Interviewer: The target is the endoribonuclease YbeY from Gammaproteobacteria, possibly one domain of it: MTITIDLQIATDQSVPAAAQFQQWAEAALAELDEDAELTIRLVDTAESAELNEDYRGKSGPTNVLSFPFESPVPMTPVLLGDLVICSQVVLDEANTQGKAAEDHWAHMVVHGCLHLLGYDHLQDDEAEHMEALEISILQKLKINNPYIEQGPVK
The starting binder is a nanobody, with residues numbered straight along the chain: QVQLQESGGGSVQAGGSLRLSCVASGSISRLVQVDWYRQAPGKQRELVAGIGKFRPPYYGDFVKGRFTISRDNAKNTVYLQMDSLKPEDTAVYYCAANGDPDSDDDEDYWGHGTQVTVSS

Predicted structure:
């Protein structure tokens, strides 16, 4: 099983290395038994806000938008879809929540990948089950549970 | 709801060309992915070509090099230019779309199909 990422850097901000995105996506997609492809596009707040309004009807930038693709026919490699991640929102949230920036980046990639797999639609109506998967995947990446640690780290 | 309408099918001699059109209700620019599929009698449906908002055009191995997919957002249309047609390209051609990132629905949006017949 090979995961191929089309990483598109559309922001001037510092972002994680391509190898980190590969590691995070491979961890999230470990259950796949086929070769797969996805796009990860890293954007500034202007592009994020435009997409968030156009596709979700919400104003302002957001951390990650997921655009799943599900082929009605067999494909090799499997095309999972696209993630659009706003670097500034990720950094702002990491600061506000007291998280290491790289840990929050990893969480956003894992979260987006689970959406591309359709977990909210195929397995469960409740966000709690998706959060449990995220926690499990992030633990394998040596990242603490993102849903419990809200206090400041000294 | 998105509705799709194909046109441009017909009969042509081997080696000929056709251009298929897929017109969407609403704005085609809101569709994340638009694909062409085909199905011949007694065969499974197969990917011909696809075009996405972010990723480059994608083609099935058997049609690569002969067909070109393109998008014209001003005309709300996706085109499939089919050149060097062969009798084995005879099929019903469908366009399909996947567009709403927040949709709870796993269903693709499909057109009704347009017949392409290539005679030797």
């Amino acid at each position: 099983m090979t995961i191929t990422i089309d990483l598109q850097i559309a922001t001037d901000q510092s972002v994680p290395a391509a190898a980190q995105f590969q590691q995070w996506a491979e961890a999230a997609l470990a259950e796949l038994d086929e070769d797969a492809e996805l796009t990860i596009r890293l954007v500034d707040t202007a592009e994020s806000a435009e997409l968030n309004e156009d596709y979700r009807g919400k104003s302002g930038p957001t951390n990650v938008l997921s655009f799943p693709f599900e082929s009605p026919v067999p494909m090799t490699p499997v095309l999972l879809g696209d993630l659009v991640i706003c670097s500034q929102v990720v950094l702002d949230e990491a600061n506000t929540q007291g998280k290491a920036a790289e840990d929050h980046w990893a969480h956003m990639v894992v979260h987006g990948c689970l959406h591309l797999l359709g977990y909210d639609h195929l397995q469960d109506d409740e966000a709690e089950h998706m959060e449990a998967l995220e926690i499990s995947i992030l633990q394998k990446l040596k990242i603490n549970n993102p849903y419990i640690e809200q206090g400041p780290v000294k | 709801q998105v509705q799709l309408q194909e046109s441009g099918g017909g009969s042509v001699q081997a080696g000929g060309s056709l251009r298929l059109s897929c017109v969407a209700s609403g704005s085609i620019s809101r569709l994340v992915q638009v694909d062409w599929y085909r199905q011949a009698p007694g065969k499974q449906r197969e990917l011909v070509a696809g075009i996405g908002k972010f990723r480059p055009p994608y083609y099935g191995d058997f049609v690569k090099g002969r067909f070109t997919i393109s998008r014209d957002n001003a005309k709300n249309t996706v085109y499939l230019q089919m050149d060097s047609l062969k009798p084995e390209d005879t099929a019903v051609y469908y366009c399909a779309a996947n567009g709403d990132p927040d949709s709870d629905d796993d269903e693709d949006y499909w057109g009704h199909g347009t017949q392409v017949t290539v005679s030797s």
Every structure and every binding outcome discussed here is computed, not measured. The first variant has two mutations, phenylalanine 54 to tyrosine and aspartate 100 to leucine. Where does it land relative to the reference?

Designer: In the reference, Phe54 makes a backbone hydrogen bond to the target's Gln8, and its ring lies against the target's Arg41, Leu51, Phe67, Asp82 and Val84. Asp100 only grazes the target's Tyr55. The variant is predicted to land below, so the starting design stays the reference. The model finds no placement it trusts, so new contacts can't be described. Tyrosine's added hydroxyl may suit the greasy part of that patch poorly.

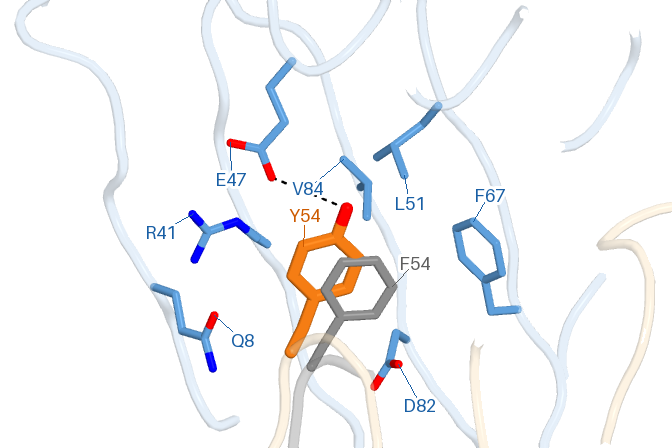
Phenylalanine 54 to tyrosine, old side chain gray and new one orange, with the target's Leu51, Phe67 and Val84 among the residues in blue. These views use one predicted model apiece and draw its polar contacts as dashes; the description keeps to bonds found in a majority of the models.

Interviewer: Next, arginine 30 to methionine, valine 32 to arginine and lysine 53 to tryptophan. How does this variant compare with the reference in predicted affinity?

Designer: Arg30's side chain hydrogen-bonds to the backbone of the target's Asp54, Val32 rests on the target's Phe67, and Lys53 lies against the target's Tyr55. The variant is predicted to fall short of the reference, again without a reliable placement. One possible reason is that Arg32 brings charge to a spot where a small greasy side chain met Phe67.

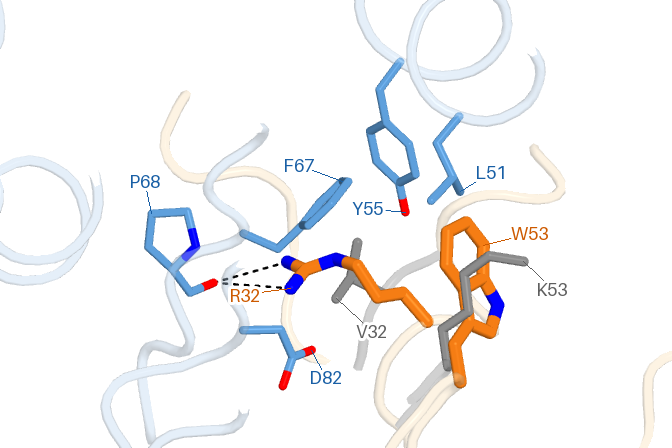
Valine 32 to arginine and lysine 53 to tryptophan, near the target's Tyr55 and Phe67.

Interviewer: Would aspartate 35 to proline with phenylalanine 54 to leucine be expected to tighten or loosen the grip on the target?

Designer: Asp35 touches the target's Phe69, and Phe54 has the broad contacts already described. The prediction is that the pair loosens it. No dependable pose emerges. Leucine is greasy too, but it lacks phenylalanine's aromatic ring, which may matter at 54.

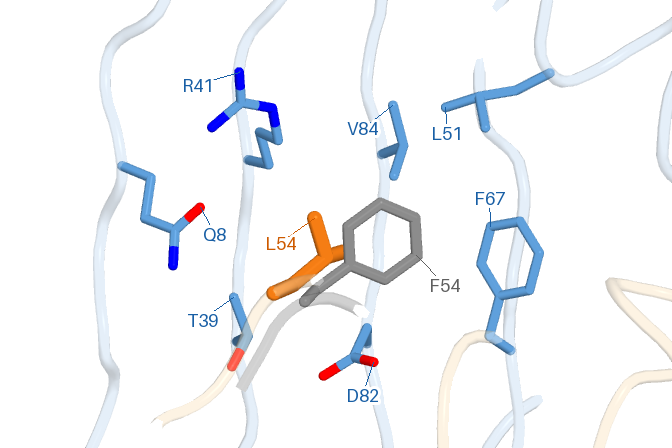
Phenylalanine 54 to leucine, with the target's Arg41, Leu51, Phe67 and Val84.

Interviewer: Now arginine 30 to proline, proline 101 to serine and serine 103 to aspartate. Has predicted binding improved over the reference?

Designer: Arg30 holds the backbone of the target's Asp54, Pro101 sits against the target's Tyr55 and Phe67, and Ser103 has no lasting contact. No, predicted binding has declined, and the new arrangement is uncertain. Proline's side chain cannot hydrogen-bond, so Arg30's bond probably has no replacement.

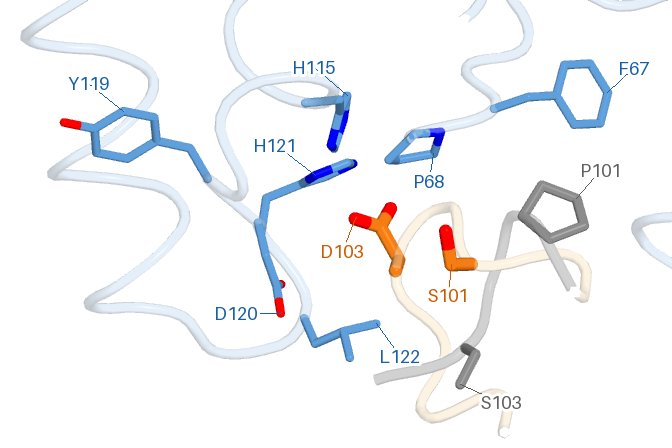
Proline 101 to serine and serine 103 to aspartate, with the target's Phe67, Pro68 and His121 among the residues drawn.

Interviewer: Phenylalanine 54 to glycine, aspartate 104 to tyrosine and aspartate 106 to glutamine come together next. Is that variant predicted to bind weaker than the reference, or stronger?

Designer: Phe54 is the well-packed residue from before, Asp104 has no settled contact, and Asp106 sits near the target's Glu70, a like charge. Weaker, most likely, according to the prediction. The pose can't be trusted. Glutamine would remove the like charge, but glycine leaves no side chain to fill Phe54's place, a plausible cost.

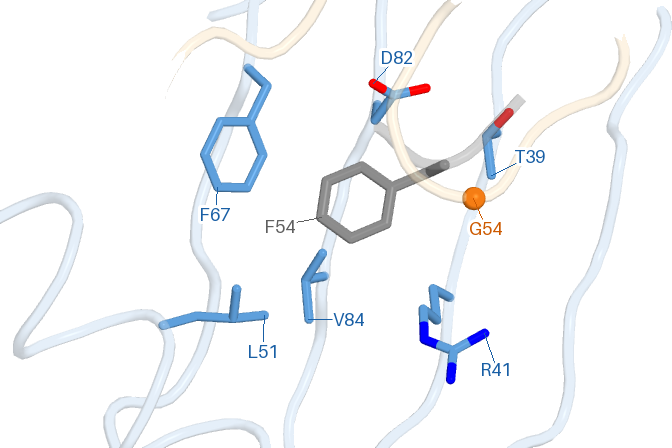
Phenylalanine 54 to glycine, the variant laid onto the earlier design's pose, with the target's Leu51, Phe67 and Val84.

Interviewer: Suppose proline 101 to isoleucine and aspartate 104 to tyrosine were built together. Would the variant be expected to beat the reference?

Designer: Pro101 touches the target's Tyr55 and Phe67, while Asp104 touches nothing consistently. Probably not; it is expected to fall short. With no firm pose, the contacts offer no explanation, and isoleucine is as greasy as proline, so lost greasiness is not an obvious cause.

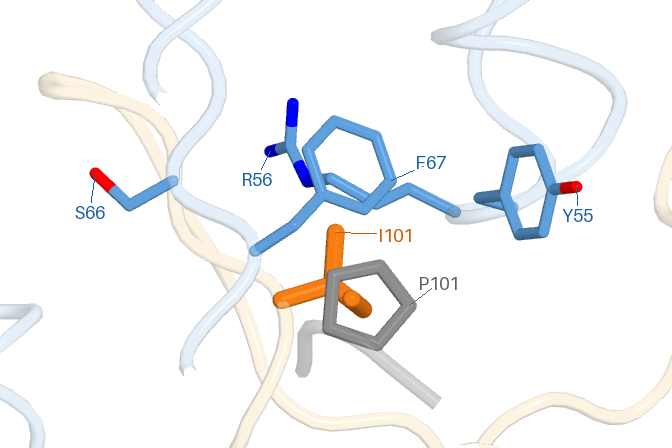
Proline 101 to isoleucine, with the target's Tyr55, Arg56, Ser66 and Phe67.

Interviewer: The next variant combines valine 32 to leucine, proline 57 to threonine and asparagine 98 to tyrosine. Where does it land relative to the reference?

Designer: Val32 rests on the target's Phe67, Pro57 has no steady contact, and Asn98 brushes the target's Pro68, Phe69 and Glu70. The variant is predicted to land far above, and it becomes the new reference. Leu32 now reaches the target's Tyr55 as well as Phe67, perhaps because it is larger than valine. Thr57 still lacks a steady contact, and Tyr98 merely brushes the target's Pro72. Arg30 gains a salt bridge with the target's Asp54, though Ser29, Pro101 and Asp102 each lose a contact. The three mutations can't be credited separately.

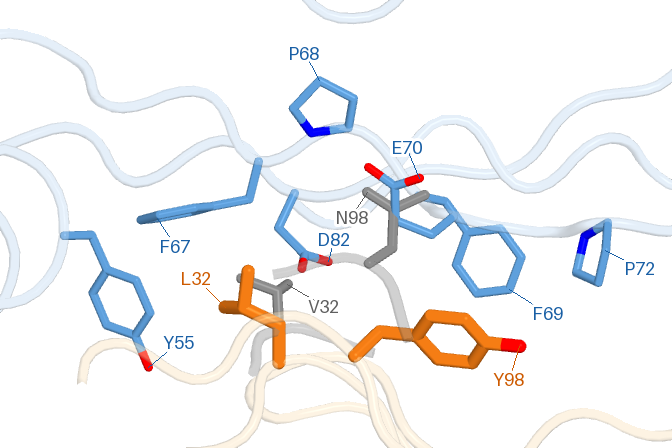
Valine 32 to leucine and asparagine 98 to tyrosine, with the target's Tyr55, Phe67 and Pro72 among the residues drawn.

Interviewer: On that new reference, how does a variant with proline 101 to isoleucine, aspartate 102 to tyrosine and glutamate 107 to proline compare in predicted affinity?

Designer: Pro101 now touches only the target's Tyr55, and Asp102 and Glu107 have no settled partners. The variant is predicted to fall far short of the reference. Its pose is unreliable, so the contacts can't say which mutation does the damage.

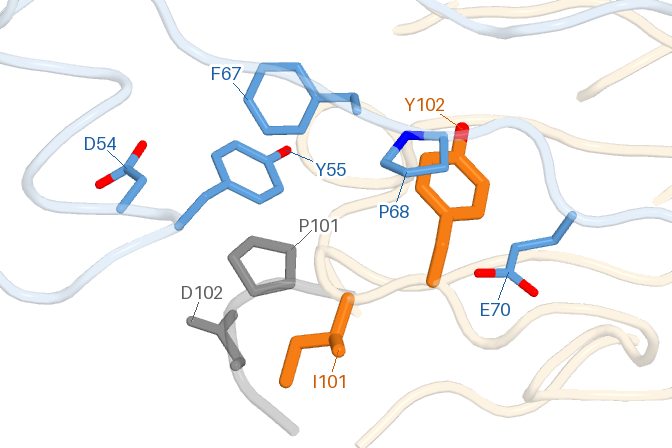
Proline 101 to isoleucine and aspartate 102 to tyrosine, the variant laid onto the earlier design's pose, with the target's Asp54, Tyr55 and Phe67.

Interviewer: Would leucine 32 to phenylalanine, glutamine 33 to tyrosine and arginine 55 to asparagine be expected to tighten or loosen the grip?

Designer: Leu32 touches the target's Tyr55 and Phe67, Gln33 its Phe69. Arg55 lies on the target's Leu79 and forms a salt bridge with its Asp82. The prediction is a looser grip, despite some gains. Phe32 adds a contact with Asp82, and Tyr33's side chain hydrogen-bonds to Asp82 and to the backbone of Phe67 and Asp82. But Phe54 loses Phe67 and Asp82, and Asn55, being uncharged, cannot restore the salt bridge, which may outweigh the gains.

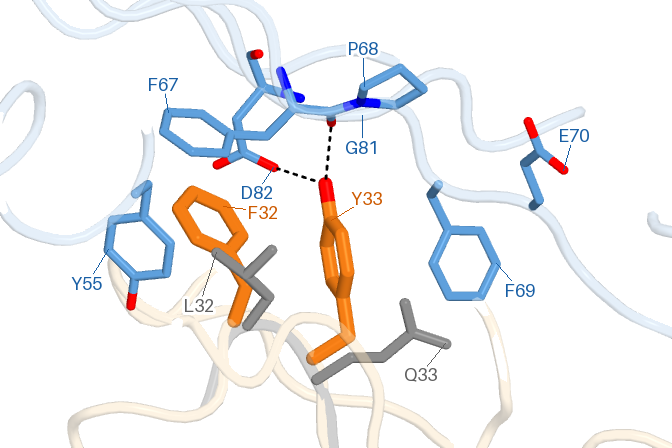
Glutamine 33 to tyrosine and leucine 32 to phenylalanine, with the target's Tyr55, Phe67, Phe69 and Asp82.

Interviewer: With arginine 55 to glycine and glutamate 107 to proline, has predicted binding improved over the reference?

Designer: Arg55 has the salt bridge to the target's Asp82 and the contact with Leu79; Glu107 has no steady contact. No, predicted binding has declined sharply. The pose is unclear, but glycine has no side chain to pair with Asp82, a likely part of the loss.

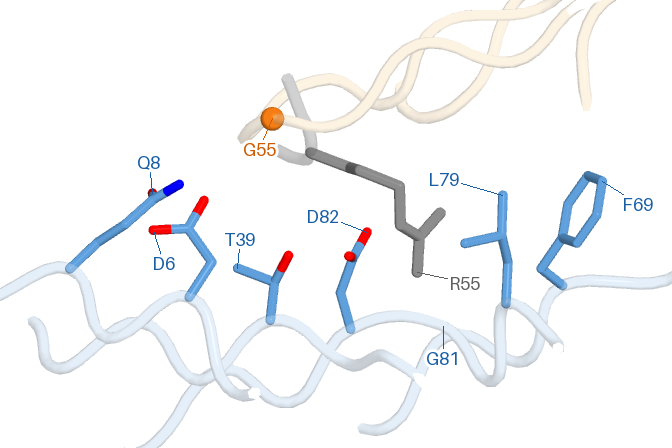
Arginine 55 to glycine, with the target's Leu79, Gly81 and Asp82 among the residues drawn.

Interviewer: Next come aspartate 35 to asparagine, lysine 53 to serine and proline 56 to isoleucine. Is this variant predicted to be a weaker binder than the reference, or a stronger one?

Designer: Asp35 has no steady contact here, Lys53 lies on the target's Tyr55, and Pro56 on its Asp6. Much weaker, most likely, by prediction. Asn35 gains the target's Pro72, Ser53 a backbone hydrogen bond to Tyr55 and contact with Phe67, and Ile56 meets Leu79, Gly81 and Asp82. Yet the binder shifts, and Leu32 loses both Tyr55 and Phe67. Arg55 also ends up near the target's Arg41, where like charges may repel.

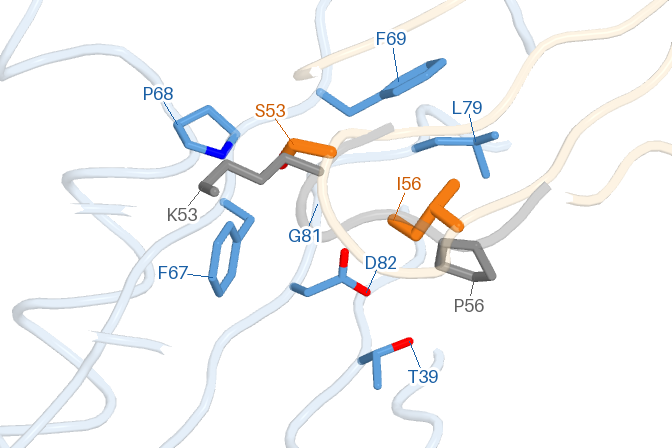
Proline 56 to isoleucine and lysine 53 to serine, the old binder laid onto the new pose, with the target's Phe67, Leu79 and Asp82.

Interviewer: If leucine 32 to isoleucine, tyrosine 58 to phenylalanine and glycine 99 to leucine were built together, would the variant be expected to beat the reference?

Designer: Leu32 touches the target's Tyr55 and Phe67, Tyr58 its Met75 and Leu79, and Gly99 grazes Tyr55. Probably not; it is expected to fall short. Ile32 and Phe58 keep their predecessors' contacts, and Asp100 even gains a salt bridge with the target's Arg56. Pro101 does lose Tyr55, but the contacts don't clearly explain the result.

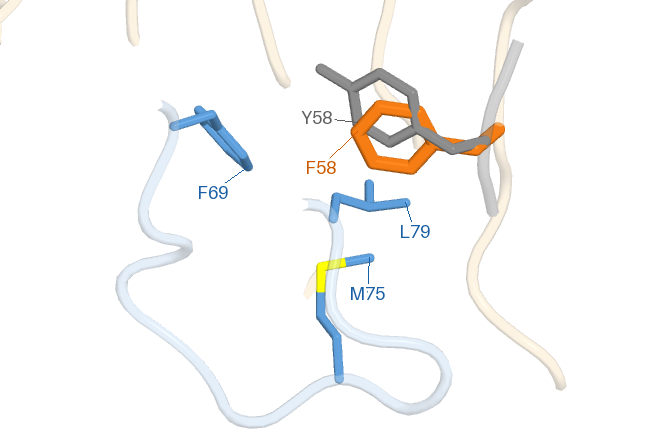
Tyrosine 58 to phenylalanine, with the target's Phe69, Met75 and Leu79.

Interviewer: Where does the variant with leucine 31 to phenylalanine and aspartate 102 to tyrosine land relative to the reference?

Designer: Neither original residue has a steady contact. The variant is predicted to land below. Neither replacement finds a lasting partner, and Arg30 loses its salt bridge with the target's Asp54. Losing that charge pairing may be the cost.

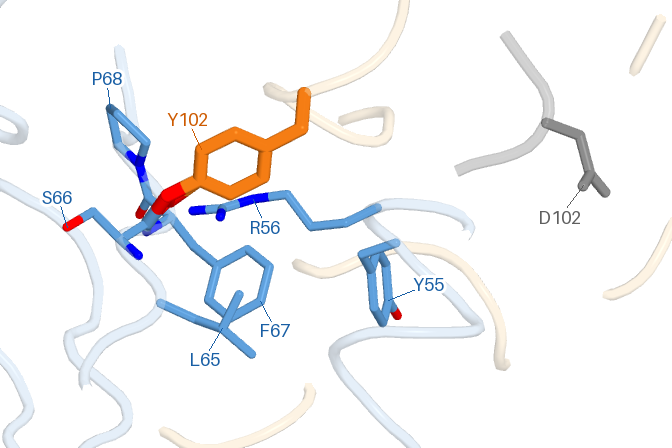
Aspartate 102 to tyrosine, the old binder laid onto the new pose, with the target's Tyr55, Arg56 and Phe67.

Interviewer: And how does proline 56 to leucine with tyrosine 58 to glycine compare with the reference in predicted affinity?

Designer: Pro56 touches the target's Asp6, and Tyr58 its Met75 and Leu79. The variant is predicted to outperform the reference by a wide margin and replaces it. The binder shifts, and Leu56 now meets the target's Glu37, Leu38, Phe69, Leu79 and Gly81, while Gly58 only skims Met75 and Leu79. Pro101 gains Asp54; Tyr37 loses Val73. A greasy leucine plausibly suits Leu38, Phe69 and Leu79, though the two mutations aren't separated.

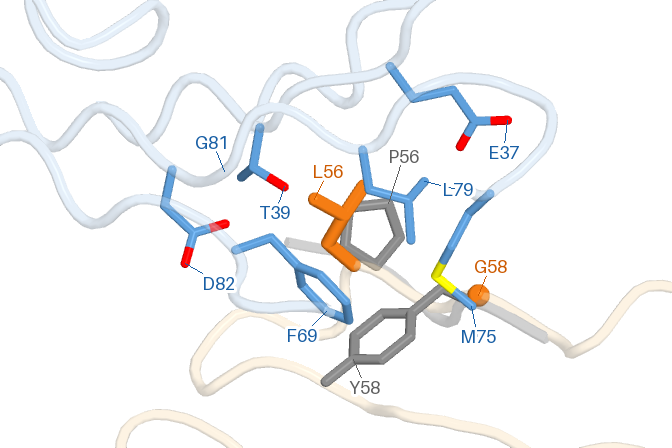
Proline 56 to leucine and tyrosine 58 to glycine, the old binder laid onto the new pose, with the target's Glu37, Phe69 and Leu79.

Interviewer: On this newest reference, would proline 101 to isoleucine and aspartate 102 to tyrosine be expected to tighten or loosen the grip?

Designer: Pro101 touches the target's Asp54 and Tyr55; Asp102 has no steady contact. Loosen it greatly, the prediction says. Ile101 moves to the target's Phe67 and Pro68, and Tyr102 hydrogen-bonds to Arg56 and, through its side chain, to Ser66's backbone. Arg30, however, loses its salt bridge with Asp54, which may cost more than those contacts bring.

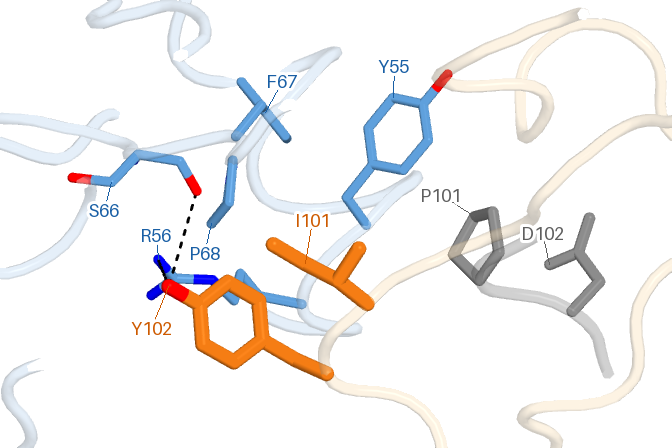
Proline 101 to isoleucine and aspartate 102 to tyrosine, the old binder laid onto the new pose, with the target's Arg56, Ser66 and Phe67.

Interviewer: Leucine 31 to glutamate, threonine 57 to isoleucine and tyrosine 98 to aspartate follow. Has predicted binding improved over the reference?

Designer: Leu31 grazes the target's Tyr55, Thr57 grazes its Leu79, and Tyr98 has no steady contact. No, predicted binding has declined by a large margin. The new residues touch as little as the old ones, and Pro101 loses Asp54. Such small changes don't explain so large a drop.

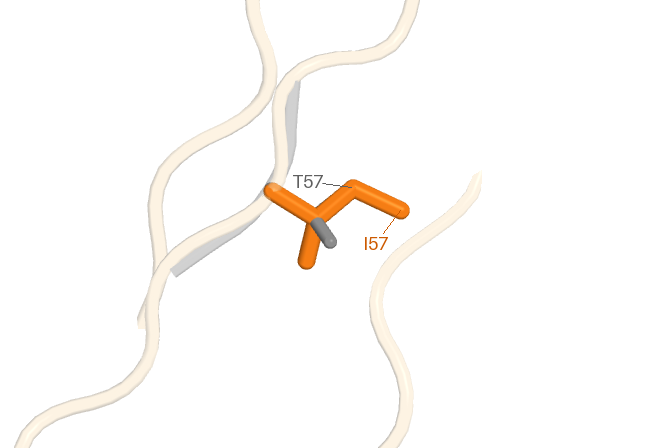
Threonine 57 to isoleucine, with no target residue close enough to be drawn.

Interviewer: Then leucine 32 to phenylalanine, glycine 52 to serine and leucine 56 to aspartate. Is this variant predicted to bind weaker than the reference, or stronger?

Designer: Leu32 touches the target's Tyr55 and Phe67, Gly52 skims its Phe69, and Leu56 has its five contacts around Phe69 and Leu79. Far weaker, most likely, by prediction, and no credible pose appears. Asp56 would put a negative charge among greasy residues and near the target's Glu37, a probable liability.

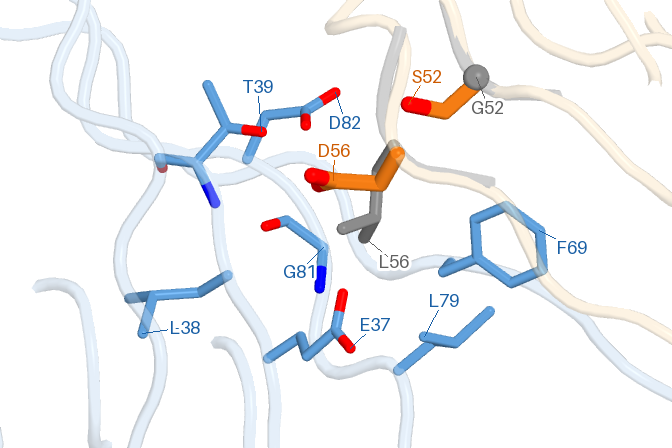
Leucine 56 to aspartate and glycine 52 to serine, the variant laid onto the earlier design's pose, with the target's Glu37, Phe69 and Leu79.

Interviewer: Which design is predicted to be best overall?

Designer: The one with Leu56 and Gly58, which also carries Leu32, Thr57 and Tyr98. It is predicted to bind far better than the start.
Best design: QVQLQESGGGSVQAGGSLRLSCVASGSISRLLQVDWYRQAPGKQRELVAGIGKFRLTGYGDFVKGRFTISRDNAKNTVYLQMDSLKPEDTAVYYCAAYGDPDSDDDEDYWGHGTQVTVSS

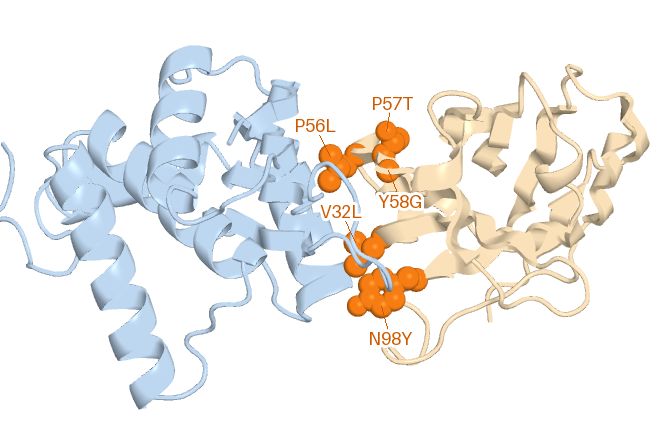
The whole final complex, target pale blue and binder pale orange, with the side chains that differ from the start as orange spheres.

Interviewer: What does this target want from a binder?

Designer: The predictions favor greasy side chains at three binder positions. Phe54 fills the patch around the target's Leu51, Phe67 and Val84, and every variant that replaces it, with tyrosine, leucine or glycine, ranks lower. Leucine looks best at 32, against Tyr55 and Phe67; variants with arginine, isoleucine or phenylalanine there all lose. Leucine also looks best at 56, where the isoleucine and aspartate variants fall far behind.

Around these, the predictions favor keeping Arg30, which pairs with the target's Asp54, Lys53 beside Tyr55, and Pro101 against Asp54 and Tyr55. Gln33, touching Phe69 and Glu70, is also best left alone on present evidence. At 58, glycine appears in the best design, so a large side chain seems unnecessary there.

What to avoid, as far as the predictions go, is charge at 32 or 56, loss of Arg55, and tyrosine at 102, which can gain contacts and still lose overall. All of this carries doubt, because every variant combines mutations and none isolates a single position.